Nanobody design against a nuclear transport factor 2 family protein

The target was a nuclear transport factor 2 family protein from Roseobacteraceae.

Target sequence: MTATLKDVIAEKSRQFEADFAAGDVAALVEGYYTADPVVIGQGIGTFTGPDGASAYFLGAVQDMKTAQLSTTSVQHEGSSAIETGRVVLTPRAGGAGDIHLAYVVVWQNGEDGWKVHMDYFMPAAA

Starting nanobody, numbered sequentially along the chain: QVQLQESGGGLVQAGGSLRLSCAASGNLSDFLTVGWYRQAPGKEREFVAGIGWIEYTKYADSVKGRFTISRDNAKNTVYLQMNSLKPEDTAVYYCAVSRRPWLSTSGNMDYWGQGTQVTVSS

All structures and binding effects here are computed estimates that experiments would have to confirm.

In simulations of the complex, the Lys58Arg + Pro101Trp variant was predicted to bind less favorably than the starting design. In the binder's CDR2, Lys58 had formed a salt bridge with target Asp63, whereas arginine hydrogen-bonded to the backbone of target Ala96 and Gly97. In CDR3, tryptophan kept the proline's contacts with target Ile44 and Tyr56 and added Leu101 and Phe121. The binder shifted, however, and its own Tyr56 also let go of Asp63. The new contacts apparently did not make up for the loosened hold on that aspartate.

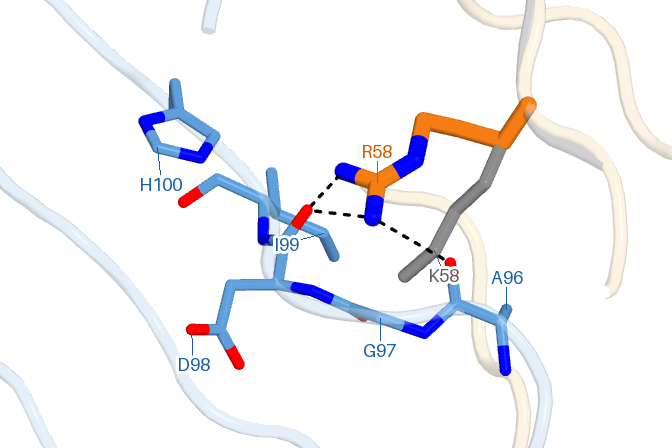
Lys58Arg near target Ala96, Gly97 and Ile99, with the old binder laid onto the new pose, the old side chain in gray, the new one in orange and target residues in blue. Here and below, any dashes link polar atoms that lie close in one sampled model; the text counts only contacts that most of the models share.

When Ile54Phe + Leu103Trp was introduced into the starting design, predicted binding was greatly weakened. Binder Ile54 in CDR2 had rested against target Ile99 and Pro123, and Leu103 in CDR3 had hydrogen-bonded through its backbone to target Asp63. The larger rings may have crowded these sites, but the variant could not be placed reliably, so its contacts were unknown.

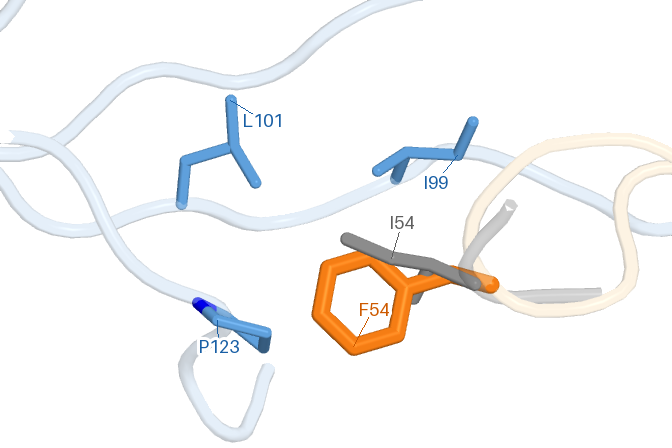
Ile54Phe near target Ile99, Leu101 and Pro123, with the variant laid onto the earlier pose.

Modelled binding after Glu55Ala + Trp102Phe deteriorated sharply. No dependable complex emerged. Binder Glu55 had no lasting target contact, but Trp102 had lain along target Tyr56, Gly59, Ala60, Asp63 and Met64 and hydrogen-bonded to the Tyr56 backbone. Phenylalanine is smaller and lacks the indole NH donor, which made it the likelier cause.

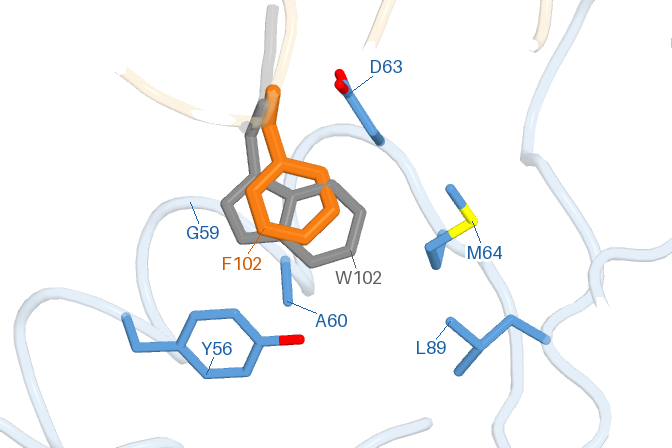
Trp102Phe with target Tyr56, Gly59, Ala60, Asp63 and Met64.

Our calculations indicated that Leu32Trp + Ile54Glu strongly disfavored complex formation. Binder Leu32 in CDR1 had met target Ile44, and Ile54 had faced nonpolar Ile99 and Pro123. Tryptophan may have been too large, or a charge may have been costly beside that hydrophobic surface. With the binder's position uncertain, neither idea could be checked.

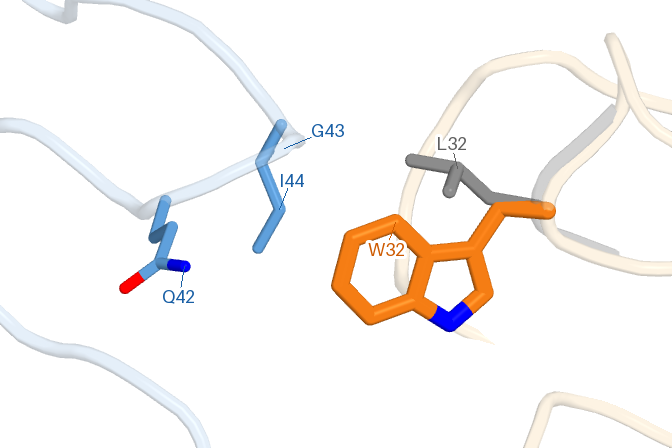
Leu32Trp near target Gln42, Gly43 and Ile44, with the variant laid onto the earlier pose.

For Leu28Ile + Trp102Tyr, the prediction was that binding fell steeply. The variant had no credible binding mode. Binder Leu28 in CDR1 had not consistently reached the target, so suspicion again fell on position 102. Tyrosine can donate a hydrogen bond, but its shape and donor position differ from tryptophan's and probably suited the target's helical surface less well.

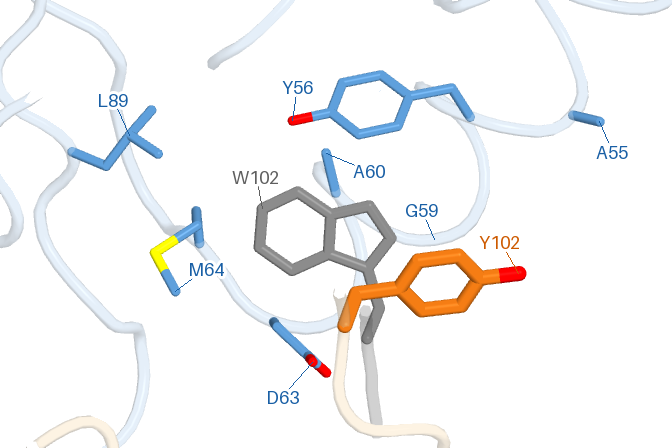
Trp102Tyr near target Tyr56, Ala60 and Met64, with the variant laid onto the earlier pose.

Computed for Tyr56Phe + Trp102Thr: much weaker binding to the target. Binder Tyr56 had hydrogen-bonded to target Asp63 while nestling against Met64 and Ile99. Phenylalanine removed its hydroxyl, and threonine removed the broad ring at 102. Either loss could explain why the model found no convincing complex.

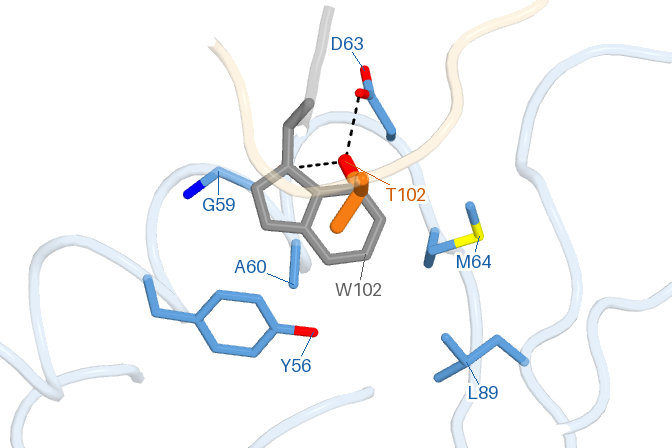
Trp102Thr with target Tyr56, Gly59, Ala60, Asp63 and Met64.

In simulations, the Tyr56Val + Tyr59Pro variant was predicted to bind far less favorably than the running best, still the starting design. Its placement was unresolved. Valine lacks both the ring and the hydroxyl that binder Tyr56 had presented to target Asp63, Met64 and Ile99. Binder Tyr59 had only grazed target Ala93, but proline could have distorted the CDR2 backbone there.

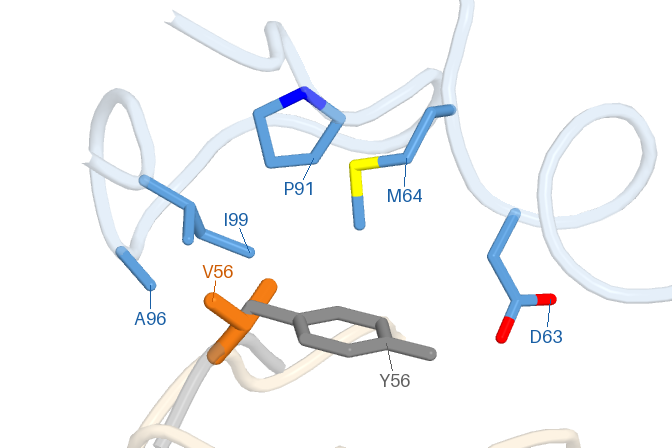
Tyr56Val near target Asp63, Met64 and Ile99, with the variant laid onto the earlier pose.

When Thr57Arg + Pro101Phe was introduced, predicted binding was severely weakened. Binder Thr57 had skimmed the target loop from Ala93 to Ala96, and Pro101 had sat against target Ile44 and Tyr56. Both replacements added bulk, and losing proline may also have loosened CDR3. There was no trustworthy structure to distinguish these possibilities.

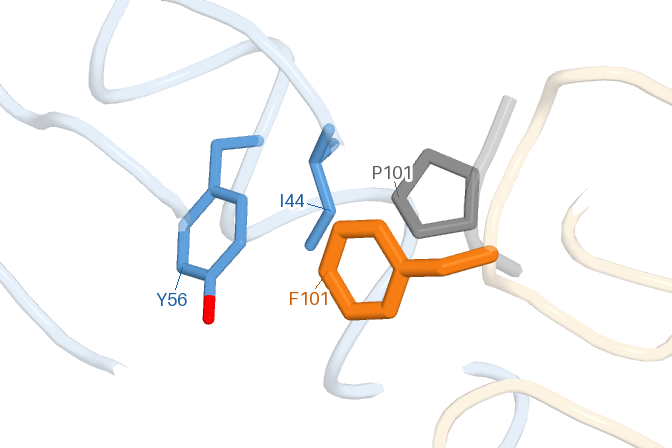
Pro101Phe with target Ile44 and Tyr56.

Modelled binding after Trp53Phe + Trp102Ser deteriorated greatly. The binder again lacked a well-defined position. Its Trp53 in CDR2 had covered target Ile44, Leu101, Phe121 and Pro123. Phenylalanine retained an aromatic face for that patch, while serine gave up nearly all the bulk at 102, plausibly the greater loss.

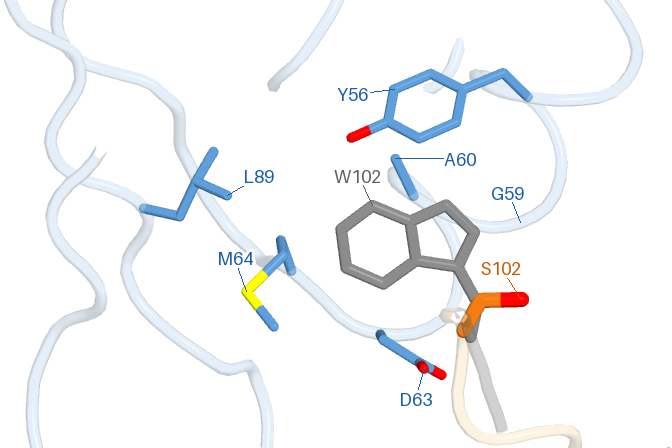
Trp102Ser near target Tyr56, Ala60 and Met64, with the variant laid onto the earlier pose.

Our calculations indicated that Leu32Ala + Leu103Ile disfavored complex formation. Alanine at binder position 32 no longer reached target Ile44, and Ile103 only brushed target Asp63, without the former backbone hydrogen bond. A new contact between binder Pro101 and target Phe47 apparently did not offset these losses.

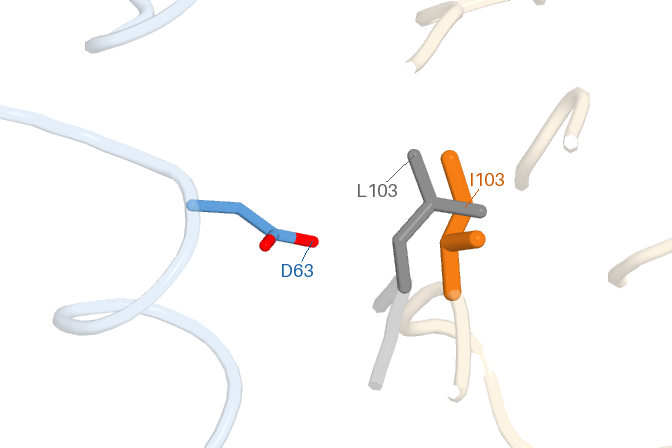
Leu103Ile with target Asp63.

For Ile54Gly + Asn108Asp, the prediction was that binding rose. Both changes were kept in a new running best. Binder Gly54 retained just a slight touch on target Ile99, and both it and Trp53 were now clear of target Pro123. Meanwhile binder Tyr56 reached target Pro91, and Ser104 gained contact with target Gln62 and a backbone hydrogen bond to Asp63. Glycine may have let the loops settle differently. Binder position 108 in CDR3 had no persistent contact before or after, though an indirect effect remained possible.

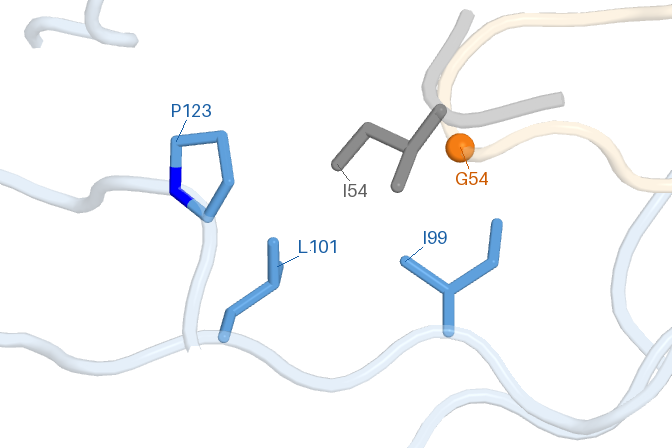
Ile54Gly with target Ile99, Leu101 and Pro123.

Computed for Glu55Gly + Leu103Ile: weaker binding than the new running best. Binder position 55 still only grazed target Ala96, and Ile103 kept the backbone bond to target Asp63. Neighboring Ser104, however, lost its contact with target Gln62 and its backbone and side-chain hydrogen bonds to Asp63, which probably accounted for the decline.

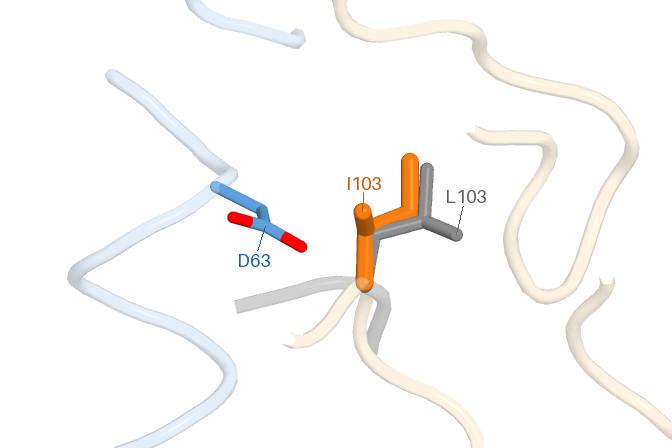
Leu103Ile with target Asp63.

In simulations, the Leu103Ile + Ser106Gly variant was predicted to bind less favorably than the running best. Binder position 106 stayed out of steady contact and Ile103 held its bond to target Asp63, but Ser104 lost the same interactions as in the previous trial. The shared change suggested that isoleucine, which branches close to the backbone, disturbed the adjacent serine.

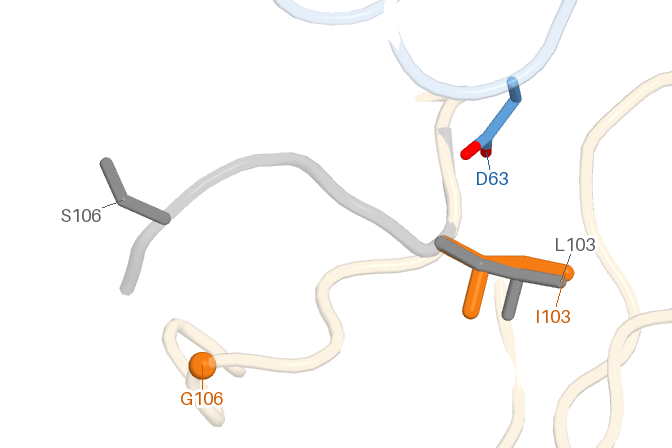
Leu103Ile + Ser106Gly with target Asp63.

When Tyr59Ser + Ser104Gly was introduced, predicted binding improved. The pair was carried forward. Binder Tyr59 had by then no regular target contact, whereas Ser59 formed a backbone-to-backbone hydrogen bond with target Gly94, and Thr57 gained one with Ala96. Binder Lys64 also met Gly94 and Trp53 reached target Ile99, although binder Tyr56 left Pro91. Gly104 gave up the serine's Gln62 contact and side-chain bond but kept the backbone bond to target Asp63. The smaller residues may together have let CDR2 lie closer to the target's glycine-rich loop.

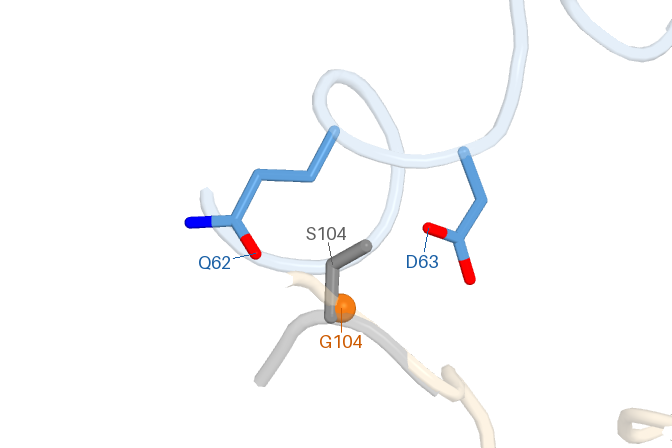
Ser104Gly with target Gln62 and Asp63.

Modelled binding after Trp53Val + Gly104Tyr deteriorated sharply relative to the running best. No reliable complex was obtained. Valine was probably too short to cover target Ile44, Ile99, Leu101 and Phe121 as binder Trp53 had, and tyrosine may have crowded the backbone approach of position 104 to target Asp63.

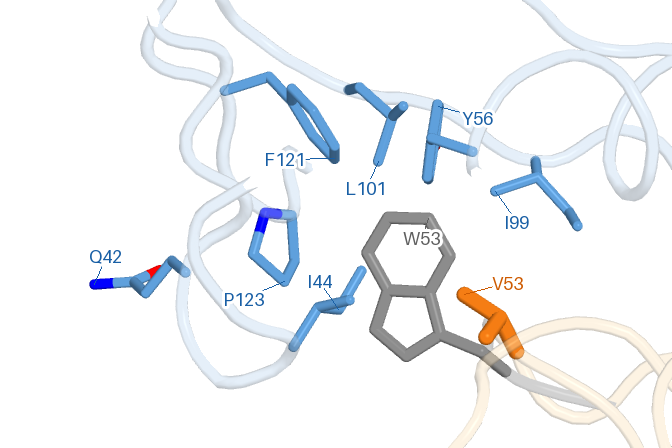
Trp53Val with target Ile44, Ile99, Leu101 and Phe121.

Our calculations indicated that Trp53Phe + Leu103Ile favored complex formation. Both changes were kept. Binder Phe53 lost target Phe121 but still covered Ile44, Ile99 and Leu101, and Ile103 preserved the backbone bond to target Asp63. These contacts did not explain the gain. Both changes had earlier appeared in poorer variants, but Phe53 now had Trp102 in place, and Ile103 had no neighboring serine to disturb, which may have made the difference.

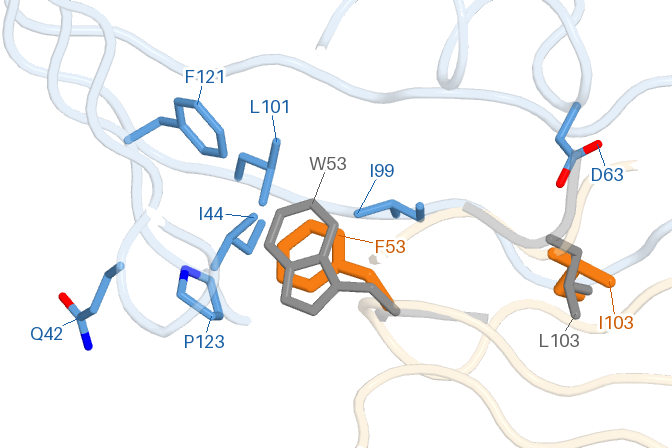
Trp53Phe + Leu103Ile with target Ile44, Asp63, Ile99, Leu101 and Phe121.

That variant, carrying Trp53Phe + Ile54Gly + Tyr59Ser + Leu103Ile + Ser104Gly + Asn108Asp, was the best overall. It was predicted to bind far better than the starting design, with a confidently modelled interface.

Final sequence: QVQLQESGGGLVQAGGSLRLSCAASGNLSDFLTVGWYRQAPGKEREFVAGIGFGEYTKSADSVKGRFTISRDNAKNTVYLQMNSLKPEDTAVYYCAVSRRPWIGTSGDMDYWGQGTQVTVSS

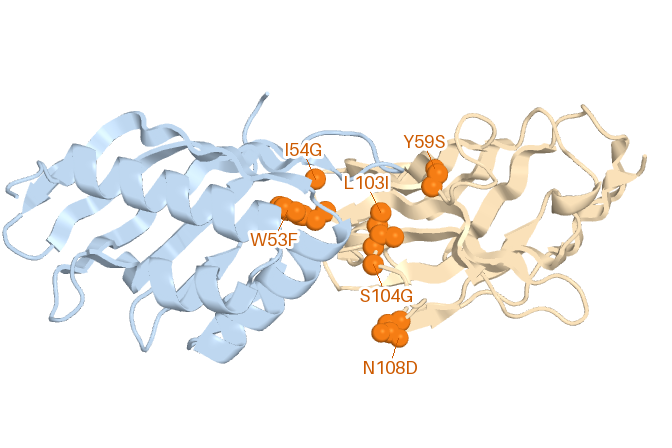
The whole final complex, with the target in pale blue, the binder in pale orange and side chains that differ from the start as orange spheres.

Overall, the predictions favored a binder that surrounded target Asp63 with polar partners: a hydrogen bond from Tyr56, a salt bridge from Lys58 and backbone bonds from positions 103 and 104. They favored tryptophan at binder position 102, lying on the target's helical surface and bonding to the backbone of target Tyr56. The hydrophobic patch of target Ile44, Ile99 and Leu101 suited an aromatic ring at binder position 53, with Leu32 and Pro101 also covering Ile44. Small residues at binder positions 54, 59 and 104 accompanied better predicted binding, as did backbone pairing of Thr57 and Ser59 with target Ala96 and Gly94.

The predictions argued against replacing binder Trp102 or Tyr56, shrinking 32 or 53 to a small aliphatic residue, putting bulk or charge at 54, placing large rings at 32, 101, 103 or 104, and setting Ile103 beside Ser104. Because every change was tested in a pair, these preferences remained inferences about the individual positions.